Client: The target is the bacterial enamine deaminase RidA: MPCKIIQPKHVHSTAGVGYSHVAMAGRTVYIAGQIALDPAGNLVGKGDAEAQTRQVYANLRAILVELGGGLGDIVKMTTYLTDRGQLEAFRRVRNAVFSEPFPPNTLLFIGGLAHPDYLVEIEAVAVLDCAPPAGTP

The starting nanobody, numbered sequentially along the chain, is: QVQLQESGGGLVQAGGSLRLSCAASGYTFSSLVFGWYRQAPGKEREFVAAIHTDGSTYYADSVKGRFTISRDNAKNTVYLQMNSLKPEDTAVYYCAATRFENGLPKSYWGQGTQVTVSS

The two are predicted to dock like this:
Amino acid sequence: MPCKIIQPKHVHSTAGVGYSHVAMAGRTVYIAGQIALDPAGNLVGKGDAEAQTRQVYANLRAILVELGGGLGDIVKMTTYLTDRGQLEAFRRVRNAVFSEPFPPNTLLFIGGLAHPDYLVEIEAVAVLDCAPPAGTP
Amino acid sequence: QVQLQESGGGLVQAGGSLRLSCAASGYTFSSLVFGWYRQAPGKEREFVAAIHTDGSTYYADSVKGRFTISRDNAKNTVYLQMNSLKPEDTAVYYCAATRFENGLPKSYWGQGTQVTVSS
């Protein structure tokens, strides 16, 4: 199946930045790492990992909803945090956004993201129409 | 440097309409992403609407269906048409432009224009 590059409309633009938000192969959706930018490209929650995590999940949701899916279609996430002290804030948001069964996730603490104010980045792979049983967003 | 100047604010009765304008200069207008934000007294500045370089738009849930963002590349101007105004829309409205420099966003802000919606 040919891959299709998609530029979602309900998240910040990547035009001229050197990458795209989404590539699709059939019903499989590859989503570039999301950072806590609002649709106009401004950071939400400077210094606040909880607020940034909420915005990152909102961006993933907005992308998937535009494609006819939702967070329940995620089959893999990779979560990048810049500091171990952010773990509890991240977990509070994850537990508010997701419920059992949780999608597979890799969690890493890294030396930094593209800008020092970015505390959280999450990339995802989704398969449309792969939503788990009821109770998942 | 990108420079932004808002206009069109004022006093309006609930249910009324206003159109805000944001004149942009100092950079290629068609290469900028624009947003409108608002800040009510004692509250944090909040996102209202965005328009991307390809004309795609996004709105906060609180204004969807009532507000419309648009751009006129010939006039280097961004607009916010505000219909069915409510007292809770009372705020200073800010225009923002975002350009990517070295792969990172950099934002520029106007000085704001007051919108007051009376009961």

Consultant: All the structures and binding outcomes here are computed predictions, and none is an experimental measurement.

Client: Is the nanobody better, worse or equivalent after changing glycine 103 to tryptophan?

Consultant: It is predicted to be about equivalent. Gly103 in CDR3 only grazes the target's Val17, whereas tryptophan rests against it. The added hydrophobic contact brings no clear benefit, so glycine stays.

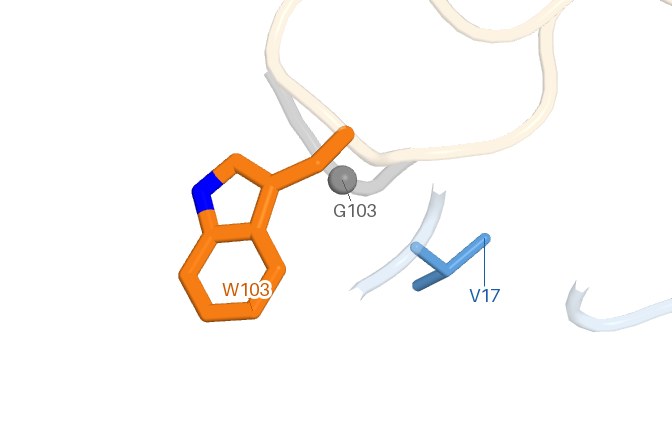
Glycine 103 to tryptophan beside target Val17, with the old side chain gray, the new one orange and the target blue. Throughout, dashed lines are the polar contacts of just the one model drawn; some don't hold up in repeat predictions, and the text doesn't count them.

Client: Does serine 107 to lysine give a stronger binder than the parent sequence?

Consultant: No, it is predicted to be far weaker. Ser107 in CDR3 hydrogen-bonds to the target's Asn42, and with lysine the nanobody has no reliable placement. The long, charged side chain probably cannot reproduce that short polar link. Serine stays.

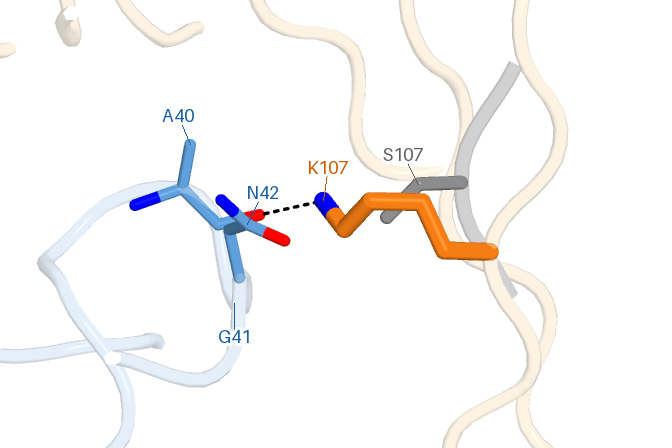
Serine 107 to lysine, with target Ala40, Gly41 and Asn42.

Client: Does binding rise after changing serine 107 to aspartate?

Consultant: No, predicted binding falls sharply. Serine's hydrogen bond to target Asn42 again gives way to an uncertain binding arrangement. Since both charges fare badly, this site seems to prefer a small, neutral hydroxyl group, and serine is kept.

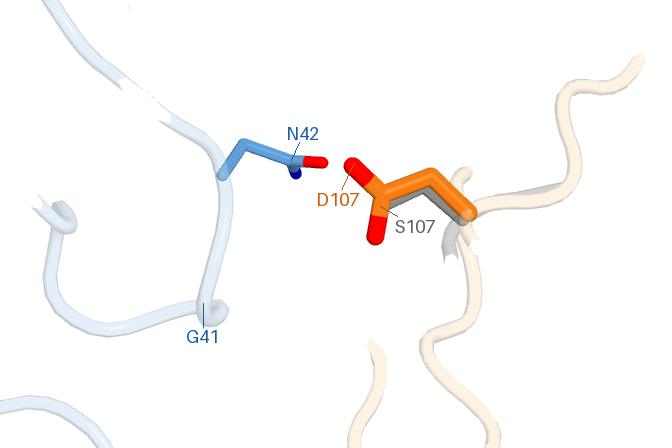
Serine 107 to aspartate, overlaid on the parent's pose, with target Gly41 and Asn42.

Client: How does phenylalanine 100 to lysine compare: better, worse or equivalent?

Consultant: Much worse, by prediction. Phe100 in CDR3 lies against the target's Val17, while the lysine variant cannot be placed with confidence. A charge is probably a poor partner for that hydrophobic side chain, and the change is dropped.

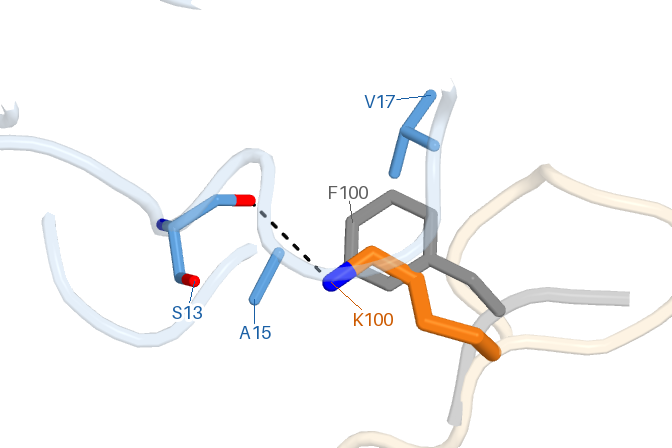
Phenylalanine 100 to lysine, with target Ser13, Ala15 and Val17.

Client: Is the valine 33 to asparagine variant stronger than the parent sequence?

Consultant: No, it is expected to be weaker. Val33 in CDR1 sits against the target's Ala40; asparagine loses that contact and only brushes target Ser13. A polar amide seems a poor substitute for valine's methyl groups beside alanine, so valine stays.

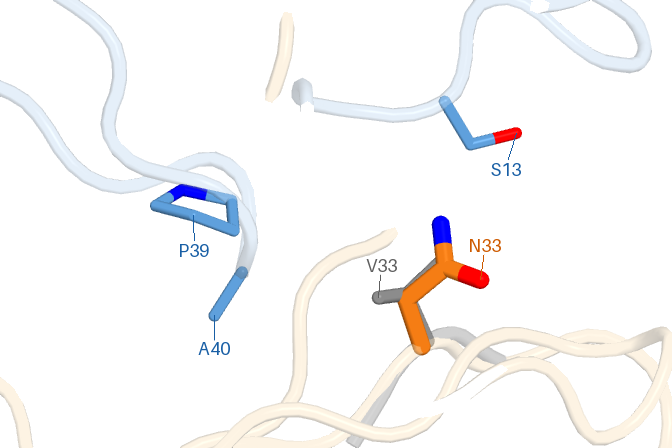
Valine 33 to asparagine, with target Ser13, Pro39 and Ala40.

Client: Does binding rise with tyrosine 58 to histidine?

Consultant: Yes, predicted binding rises. Tyr58 in CDR2 leans on the target's His10 and Pro39. Histidine keeps both contacts and adds a hydrogen bond to His10, which plausibly explains the gain: its smaller ring offers nitrogens that can donate or accept such bonds. His58 joins the parent sequence.

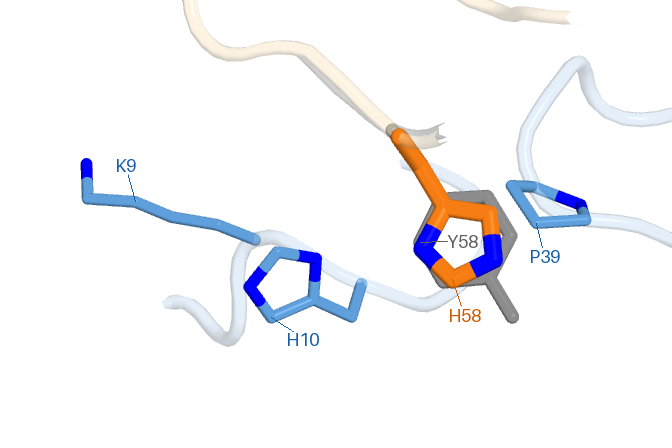
Tyrosine 58 to histidine, with target Lys9, His10 and Pro39.

Client: Is valine 33 to threonine better, worse or equivalent?

Consultant: About equivalent in the predictions. Threonine keeps valine's contact with target Ala40, and the nanobody's His52 gains one with target Lys9. Threonine shares valine's branched shape, which may be why it is tolerated where asparagine is not. Without a clear gain, valine remains.

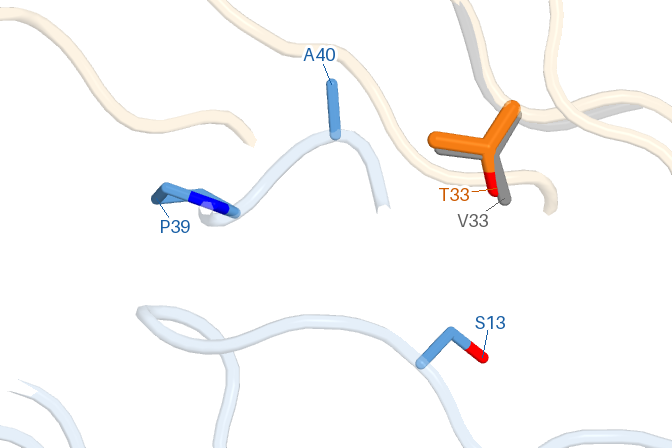
Valine 33 to threonine, with target Ser13, Pro39 and Ala40.

Client: Does histidine 52 to tryptophan make a stronger binder than the parent sequence?

Consultant: No, a far weaker one, as modelled. His52 in CDR2 touches the target's Ser13 and hydrogen-bonds to its Pro39 backbone. Tryptophan keeps that bond but lies against target Lys9, Val11 and His12 instead of Ser13. The larger ring may fit this loop awkwardly, though the contacts alone do not explain so large a loss. Histidine stays.

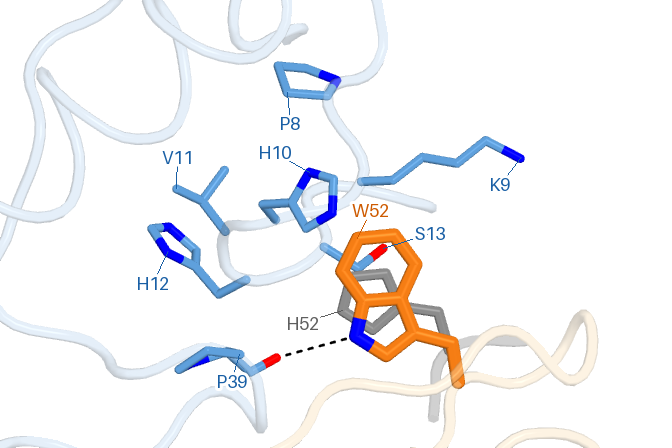
Histidine 52 to tryptophan, with target residues Pro8 through Ser13 and Pro39.

Client: Does binding go up after changing phenylalanine 100 to valine?

Consultant: Yes, it is predicted to go up. Valine preserves phenylalanine's contact with target Val17 and also meets target Gly16. Together with the lysine result, this suggests that the site favors a hydrophobic group, and that a compact one nestles better against the loop. Val100 is carried forward.

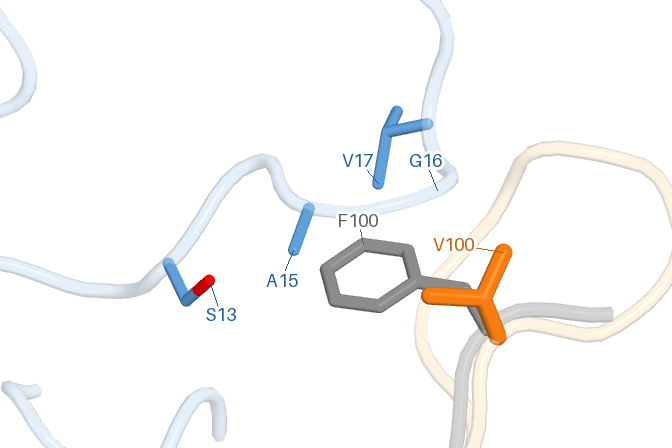
Phenylalanine 100 to valine, with target Ser13, Ala15, Gly16 and Val17.

Client: What about returning histidine 58 to tyrosine: better, worse or equivalent?

Consultant: Predicted binding is worse. Tyrosine still touches target His10 and Pro39, and it adds both packing and a backbone hydrogen bond with target Lys9, but the hydrogen bond to His10 disappears. That particular bond appears to be worth more than the extra contacts. His58 stays, having been favored with either phenylalanine or valine at position 100.

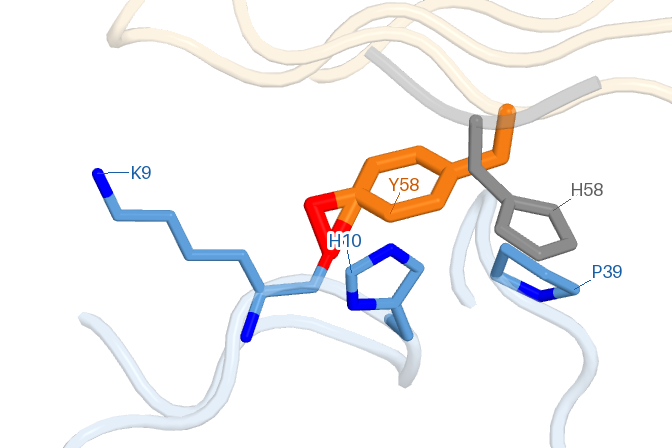
Histidine 58 to tyrosine, with target Lys9, His10 and Pro39.

Client: Is the alanine 50 to methionine variant stronger than the parent sequence?

Consultant: No, it is computed to be much weaker. Like Ala50 in CDR2, methionine contacts the target's Pro39 and Ala40. However, the nanobody's Tyr37 loses its contact with Ala40, and its His52 loses the hydrogen bond to the Pro39 backbone. The extra bulk probably pushes this target loop away from its other partners, so alanine is kept.

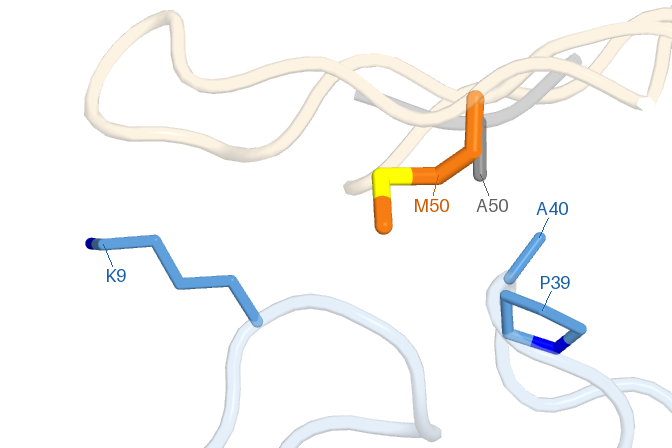
Alanine 50 to methionine, with target Lys9, Pro39 and Ala40.

Client: Does binding rise after changing threonine 53 to glutamine?

Consultant: Yes, modelled binding rises. Thr53 in CDR2 has no consistent contact with the target, whereas glutamine hydrogen-bonds to target Ser13. Its longer side chain likely carries a polar group across a gap that threonine cannot span. Gln53 enters the parent sequence.

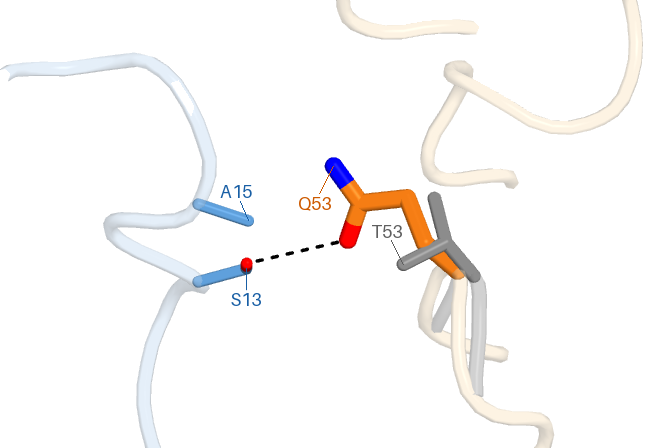
Threonine 53 to glutamine, with target Ser13 and Ala15.

Client: Does serine 31 to arginine leave the binder better, worse or equivalent?

Consultant: Roughly equivalent, by prediction. Neither serine nor arginine at this CDR1 position makes a lasting contact with the target, so the added length and charge apparently find no partner. Serine remains.

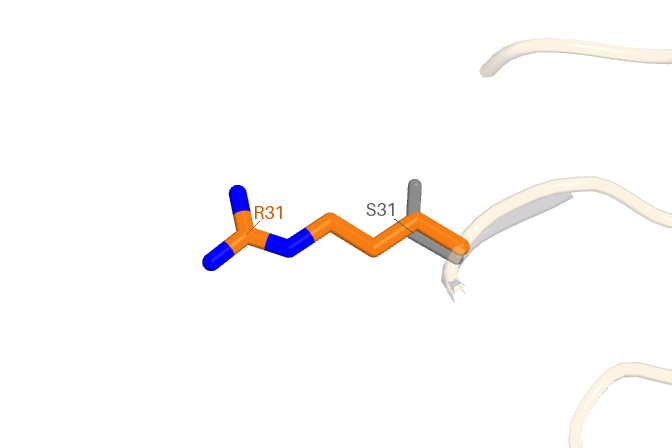
Serine 31 to arginine, with no target residue near enough to be drawn.

Client: Does alanine 50 to tryptophan give a stronger binder than the parent sequence?

Consultant: No, it is predicted to be far weaker. Alanine tucks against target Pro39 and Ala40, but with tryptophan no dependable complex emerges. As with methionine, the likely cause is too little room for a large side chain. Alanine stays.

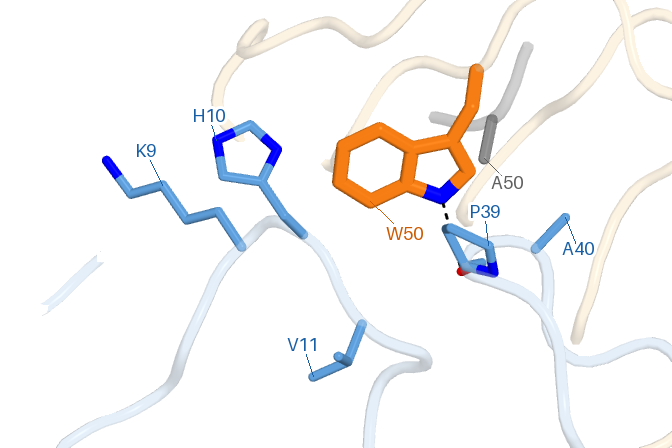
Alanine 50 to tryptophan, with target Lys9, His10, Val11, Pro39 and Ala40.

Client: Does binding increase with leucine 104 to lysine?

Consultant: No, expected binding drops steeply. Leu104 in CDR3 rests on the target's Ala114 and His115, while lysine merely skims Ala114. Leucine's branched hydrocarbon probably covers this patch in a way that a flexible chain with a water-seeking tip cannot. Leucine is kept.

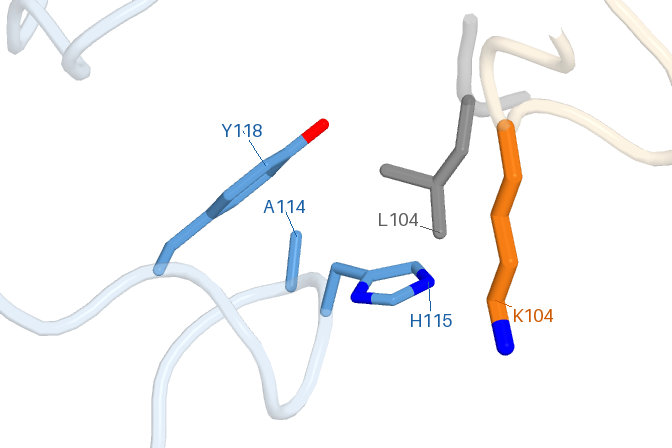
Leucine 104 to lysine, with target Ala114, His115 and Tyr118.

Client: Which design is best overall?

Consultant: The predictions favor this sequence: QVQLQESGGGLVQAGGSLRLSCAASGYTFSSLVFGWYRQAPGKEREFVAAIHQDGSTHYADSVKGRFTISRDNAKNTVYLQMNSLKPEDTAVYYCAATRVENGLPKSYWGQGTQVTVSS

It carries tyrosine 58 to histidine, phenylalanine 100 to valine and threonine 53 to glutamine. It is predicted to bind far better than the starting nanobody, although confidence in its modelled interface is only moderate.

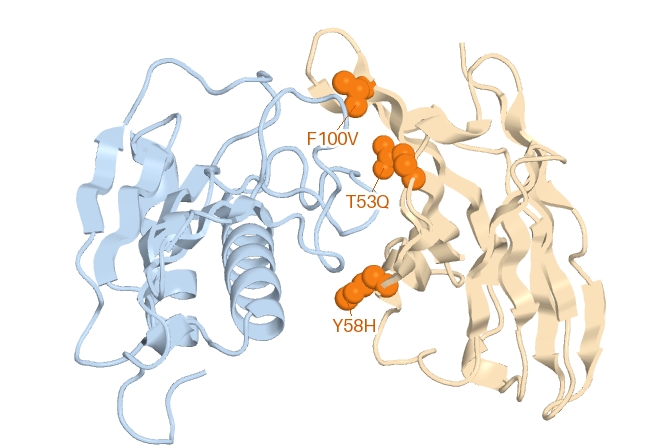
The final complex, with the target pale blue, the nanobody pale orange and the side chains that differ from the start as orange spheres.

Client: What does this target want from a binder?

Consultant: The predictions favor a close fit around the target loop from Asp38 to Asn42. In the nanobody framework, Tyr37 hydrogen-bonds to target Asp38 and Asn42, while Phe47 and Trp109 rest on target Pro39 and Asn42, respectively. The nanobody's Thr98 hydrogen-bonds to the backbone of target Ala40. No variant tests those four positions. Around the same loop, the favored binder residues are a tiny alanine at 50, a small branched valine or threonine at 33, and a neutral serine at 107.

Along the target stretch from Lys9 to Val17, the predictions favor well-placed hydrogen bonds: binder His58 to target His10, binder Gln53 to target Ser13, and binder His52 bridging the backbones of target Val11 and Pro39. They also favor aliphatic side chains in CDR3, with Val100 against target Gly16 and Val17, and Leu104 against target Ala114 and His115.

In the binder, they argue against bulk at 50 or 52, lysine at 100 or 104, either charge at 107, and asparagine at 33. Touching more of the target is not enough in itself: the predicted gains come with side chains whose size and chemistry appear to match the nearby surface.